Student: The target is a DUF3168 domain-containing protein from Microbacteriaceae: MRFADVEAAVIPFIKARAGGVTVSTKVPATRPATFVRAWANGGAAINRVLEDVQVTVDVWAPSQPAASALAATIRTAFLNDLQAAFPLVRGVSEVTRPYSQPDETSERYRATYSLRVRATRT

The starting nanobody, numbered sequentially, is: QVQLQESGGGLVQAGGSLRLSCAASGTLDNFVYMGWYRQAPGKEREFVATIWSTGSTSYADSVKGRFTISRDNAKNTVYLQMNSLKPEDTAVYYCAVLLLDITGPPYWGQGTQVTVSS

Tutor: All structures and binding effects here come from modeling, and none has been tested experimentally.

Student: The first round combines Y33->F in CDR1 with L100->F in CDR3. Y33 rests against target G19, and L100 against helical P65 and A66. What happens?

Tutor: The pair is predicted to be strongly deleterious, and no reliable complex emerges. Either the missing hydroxyl or the bulkier residue at 100 could be responsible. The starting design remains the reference, the best so far.

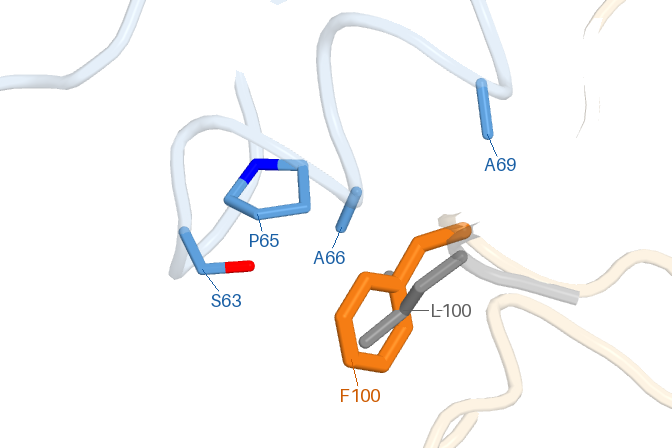
L100->F near target P65 and A66, with the old side chain gray, the new one orange and target residues blue. Each close-up shows one of several predicted models, with close polar atoms joined by dashes; the discussion ignores those that don't recur across predictions.

Student: What about Y33->V alone, at that G19 contact?

Tutor: It is expected to reduce affinity sharply, leaving the pose uncertain. Valine is probably too short to cover the backbone that a target glycine exposes.

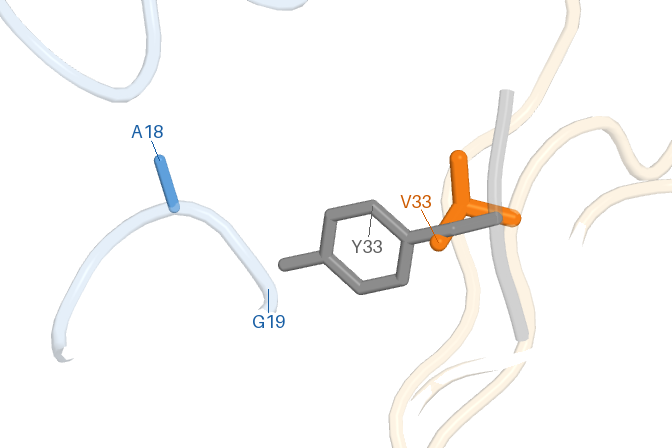
Y33->V near target A18 and G19, overlaid on the reference pose.

Student: Next, Y33->G comes with W52->F. In CDR2, W52 spans target G19, V21 and T34.

Tutor: The calculation heavily disfavors this and finds no dependable pose. Both substitutions remove aromatic surface around the same target loop, though their effects cannot be separated.

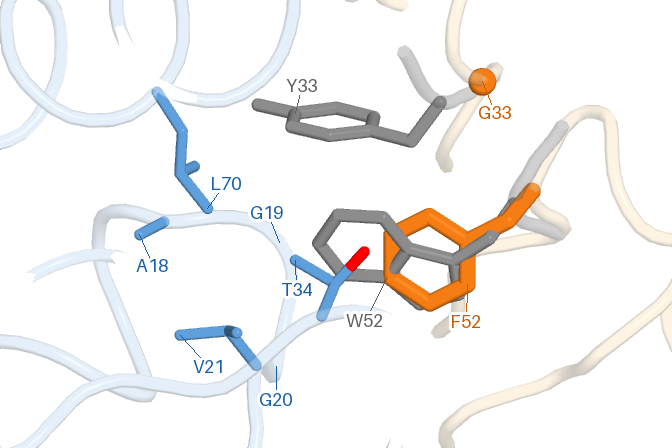
Y33->G and W52->F near target G19, V21 and T34, overlaid on the reference pose.

Student: And Y33->T with L98->N? L98, in CDR3, lies against A69 and L70 of the target helix.

Tutor: That variant is predicted to bind far worse, with no convincing placement. Threonine is short, and asparagine brings a polar amide to a nonpolar patch, so either could hurt.

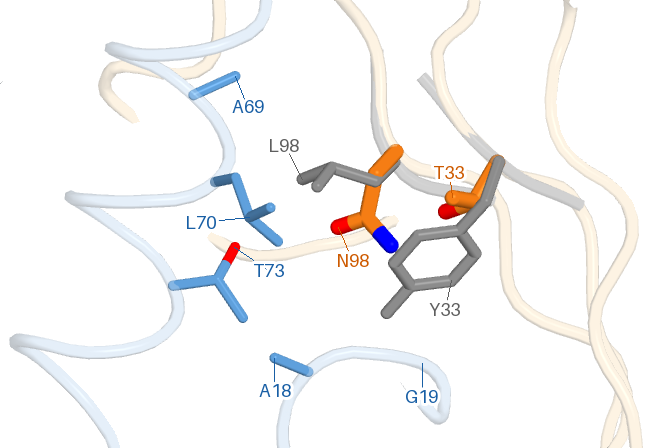
Y33->T and L98->N near target G19, A69 and L70, overlaid on the reference pose.

Student: Suppose the residues facing G19 and the P65/A66 patch both grow, with Y33->W and L100->Y?

Tutor: A large loss of affinity is expected, and the pose is again unresolved. Tryptophan may crowd the target loop, but this pair cannot establish that.

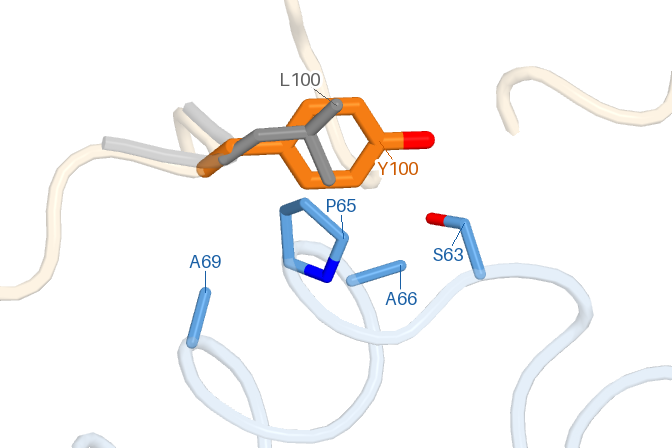
L100->Y near target S63, P65 and A66.

Student: Now S58->V and P105->L. S58 in CDR2 touches target G20 and hydrogen-bonds to its backbone, while P105 in CDR3 has no consistent contact.

Tutor: Together they are predicted to boost binding greatly, and this becomes the reference. V58 still touches G20, without the hydrogen bond. L105 reaches target T76, binder W52 gains L70, and the backbone of binder G104 bonds to T73. Removing proline may let CDR3 settle along the helix, although neither substitution is isolated.

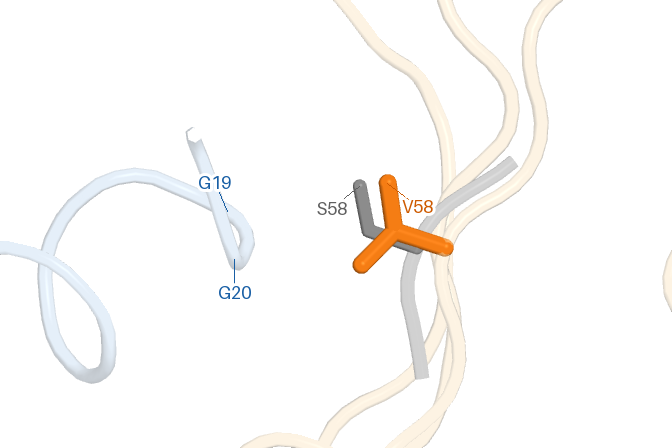
S58->V beside target G19 and G20.

Student: How about Y33->M, over G19, with T54->F? T54 in CDR2 only grazes target A33 and P62.

Tutor: This is strongly disfavored by the calculation. M33 keeps the G19 contact, F54 meets P62 and A66, and binder T103 forms a backbone bond to T76. However, binder Y37 loses its bond to the A16 backbone, W52 leaves G19, and L98 leaves L70. The binder seems to shift, trading established contacts for less useful ones.

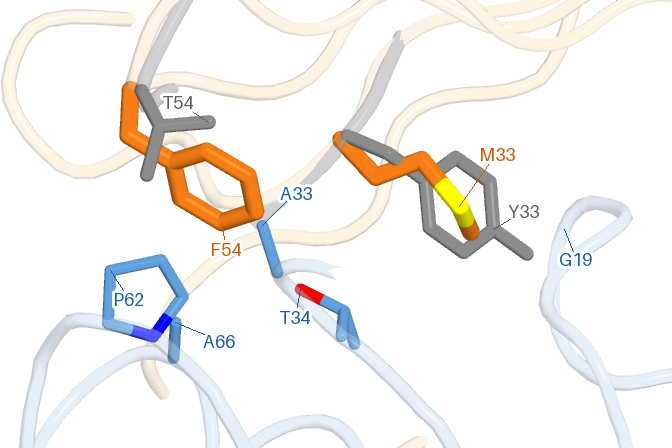
Y33->M and T54->F near target G19, P62 and A66, with the old binder overlaid on the new pose.

Student: Then comes V58->S with L100->Y. V58 touches target G20, and L100 covers P65 and A66.

Tutor: The combination is predicted to be beneficial and becomes the reference, with L105 retained. S58 recovers its bond to the G20 backbone, while Y100 keeps the helix contacts and bonds to target S63. These bonds may outweigh the contacts that fade, W52 with L70 and L105 with T76. Tyrosine is evidently tolerated at 100 here, casting more suspicion on the earlier W33.

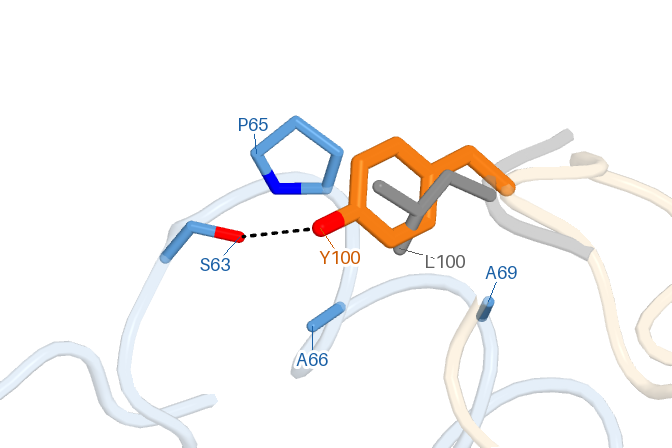
L100->Y beside target S63, P65, A66 and A69.

Student: What does G104->L do, given that this glycine's backbone bonds to target T73?

Tutor: It is predicted to diminish binding severely. L104 touches A72 and L105 regains T76, but the T73 bond disappears, as does the bond from Y100 to S63. A side chain here may displace CDR3.

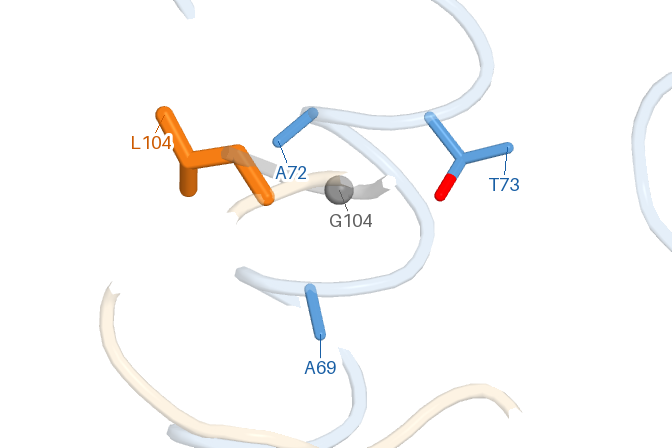
G104->L near target A69, A72 and T73.

Student: And the smaller G104->S, at the same T73 contact?

Tutor: Serine is also expected to reduce affinity greatly. It produces the same contact changes, except that the T73 bond survives. Losing that bond therefore cannot explain both results. More likely, this position needs glycine's small size or backbone freedom.

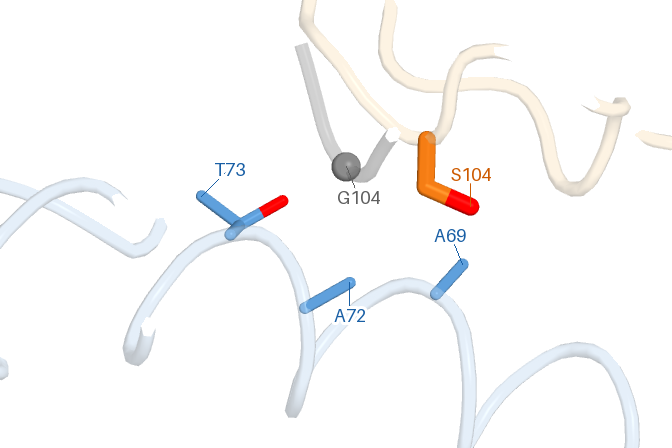
G104->S near target A69, A72 and T73.

Student: Next are L98->A and Y100->F. L98 contacts target L70, while Y100 bonds to S63 and lies over P65 and A66.

Tutor: The variant is predicted to bind much worse, and its docking is unreliable. Alanine probably cannot reach L70, and phenylalanine lacks the hydroxyl for S63, but their shares are unknown.

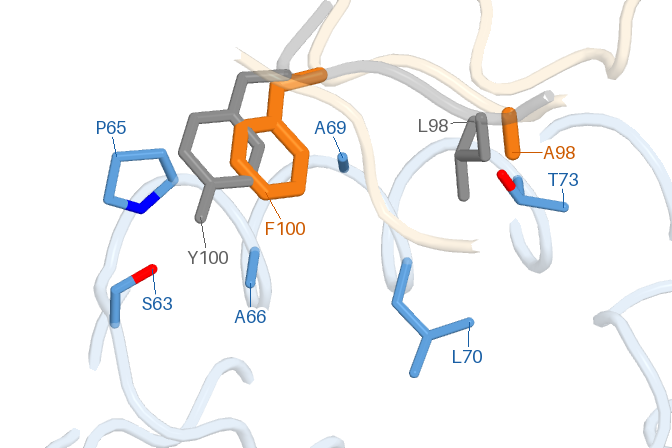
L98->A and Y100->F near target S63, P65 and L70.

Student: What of T50->W with Y100->W? T50 in CDR2 touches target G19 and bonds to its backbone, and Y100 occupies the patch from S63 to A66.

Tutor: The calculation strongly disfavors them and yields no trustworthy complex. Tryptophan at 50 removes a hydroxyl and adds bulk in a probably tight space, though W100 could also interfere.

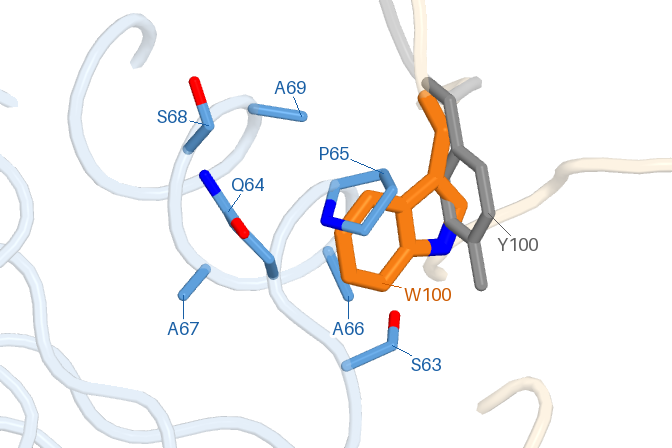
Y100->W near target S63, P65 and A66, overlaid on the reference pose.

Student: And L98->F with G104->N, changing the residues that meet target L70 and T73?

Tutor: These are predicted to be highly deleterious, with no settled pose. That fits a need for glycine at 104, but says little about F98 itself.

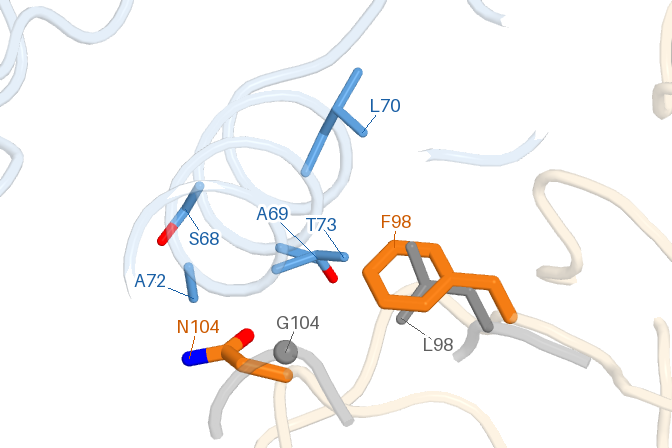
L98->F and G104->N near target A69, L70, A72 and T73.

Student: Y100->P replaces the ring that covers target P65 and A66 and bonds to S63. How does it fare?

Tutor: It is expected to enhance affinity, and P100 joins the reference. Proline touches only P65, while binder W52 regains L70. The S63 bond is thus dispensable in the model. Proline may stiffen CDR3 in a suitable shape while supplying a compact nonpolar contact.

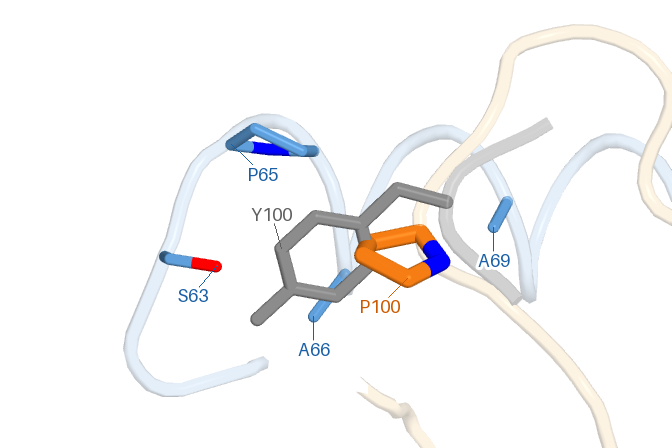
Y100->P near target S63, P65 and A66.

Student: Now P100->G and L105->P. P100 sits against target P65, and L105 just brushes T76.

Tutor: This pair is predicted to bind worse. G100 only skims the helix, P105 has no lasting contact, and although L98 gains A69, G104 loses its bond to T73. That bond first appeared when P105 was replaced, suggesting that proline there hinders it, but the more flexible G100 may contribute.

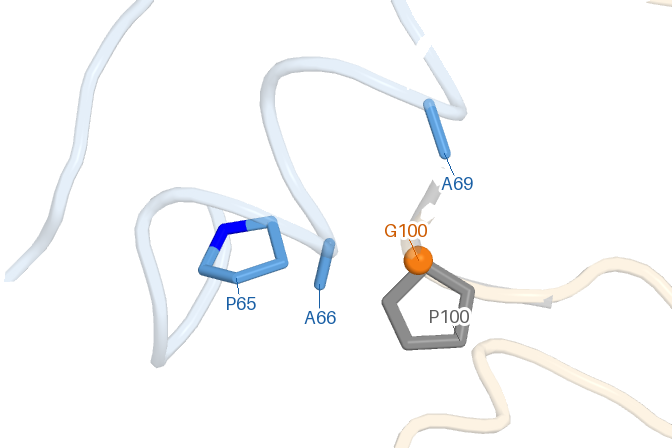
P100->G near target P65, A66 and A69.

Student: What about Y33->K, at the contact with target G19?

Tutor: A steep fall in affinity is expected, and the model cannot place the binder reliably. Lysine has length, but probably cannot replace a flat ring against this uncharged stretch of loop.

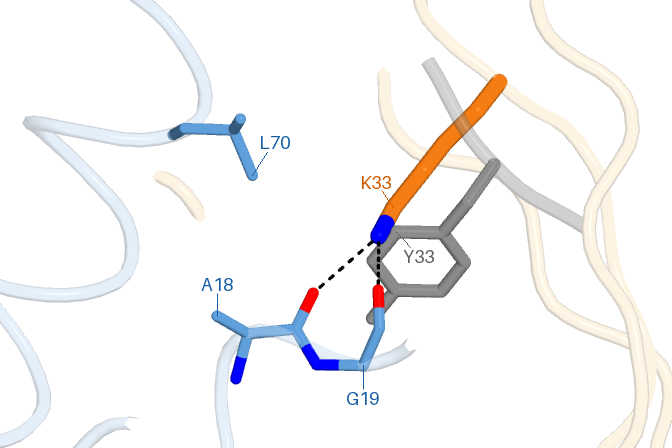
Y33->K near target A18, G19 and L70.

Student: And I102->V in CDR3, where isoleucine hardly reaches target A72?

Tutor: That is predicted to be neutral, so the reference keeps I102. Valine is similarly peripheral, and the lost carbon probably contributes little.

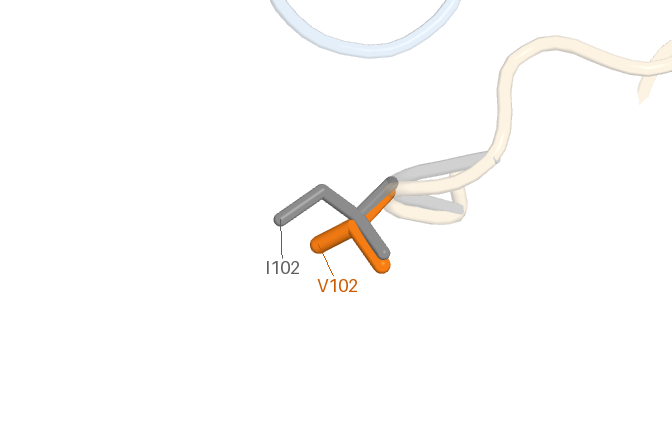
I102->V, with no target residue close enough to be drawn.

Student: How do L98->F and P100->F do, facing target L70 and P65 respectively?

Tutor: They are predicted to diminish binding drastically, without a credible pose. The rings may crowd the helix, or losing proline may loosen the loop.

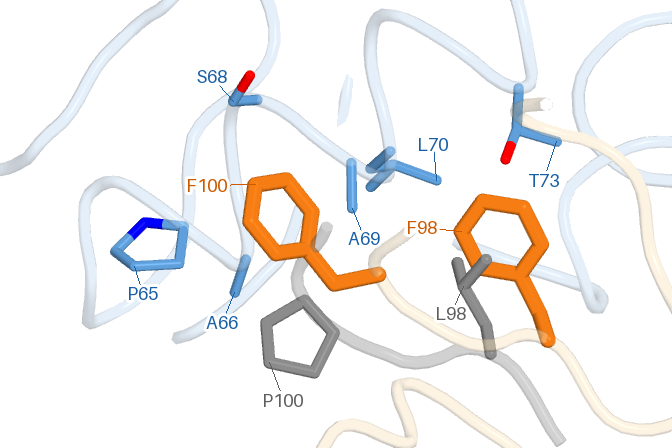
L98->F and P100->F near target P65, A66, A69 and L70.

Student: And L98->K alone, at the L70 contact?

Tutor: It is heavily disfavored by the calculation. K98 touches A69 instead of L70. A charged side chain likely suits this nonpolar patch poorly.

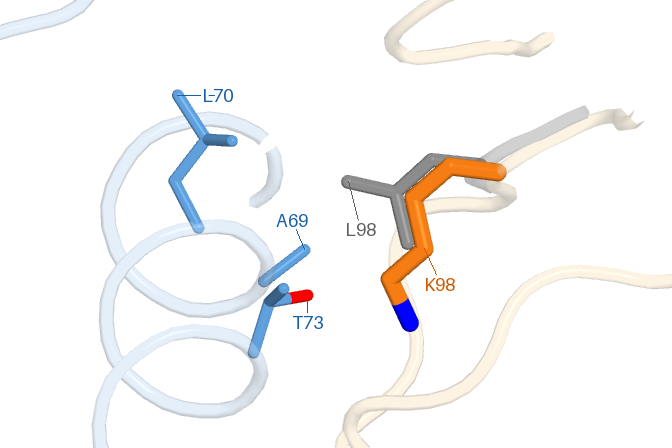
L98->K near target A69, L70 and T73.

Student: Which design comes out best overall?

Tutor: The one carrying L100->P and P105->L, with serine restored at 58. It has a confidently modeled interface and is predicted to bind far better than the start: QVQLQESGGGLVQAGGSLRLSCAASGTLDNFVYMGWYRQAPGKEREFVATIWSTGSTSYADSVKGRFTISRDNAKNTVYLQMNSLKPEDTAVYYCAVLLPDITGLPYWGQGTQVTVSS

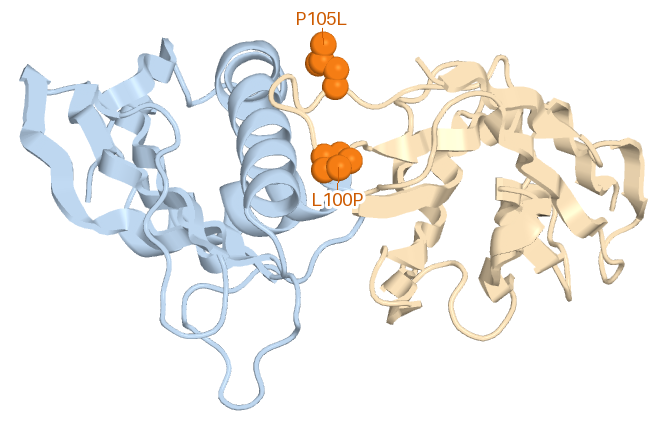
The final complex, with the target pale blue, the binder pale orange and side chains that differ from the start as orange spheres.

Student: So what does this target want from a binder?

Tutor: The predictions favor gripping its G19/G20 loop and the helix from P65 to T73 together. At the loop, binder Y33, F47 and W52 supply aromatic surface, while Y37, T50 and S58 offer hydroxyls to the backbone of A16, G19 and G20. Along the helix, they favor compact nonpolar residues, with V32 at A66, L98 at L70 and P100 at P65. Glycine is preferred at 104, where the backbone bonds to T73, and the best designs have leucine at 105. Position 102 accepts isoleucine or valine.

The predictions argue against replacing Y33, putting charge at 98 or adding a side chain at 104. Bulky rings at 50, 54 or 98 and proline at 105 also look unfavorable, though that evidence comes only from paired substitutions.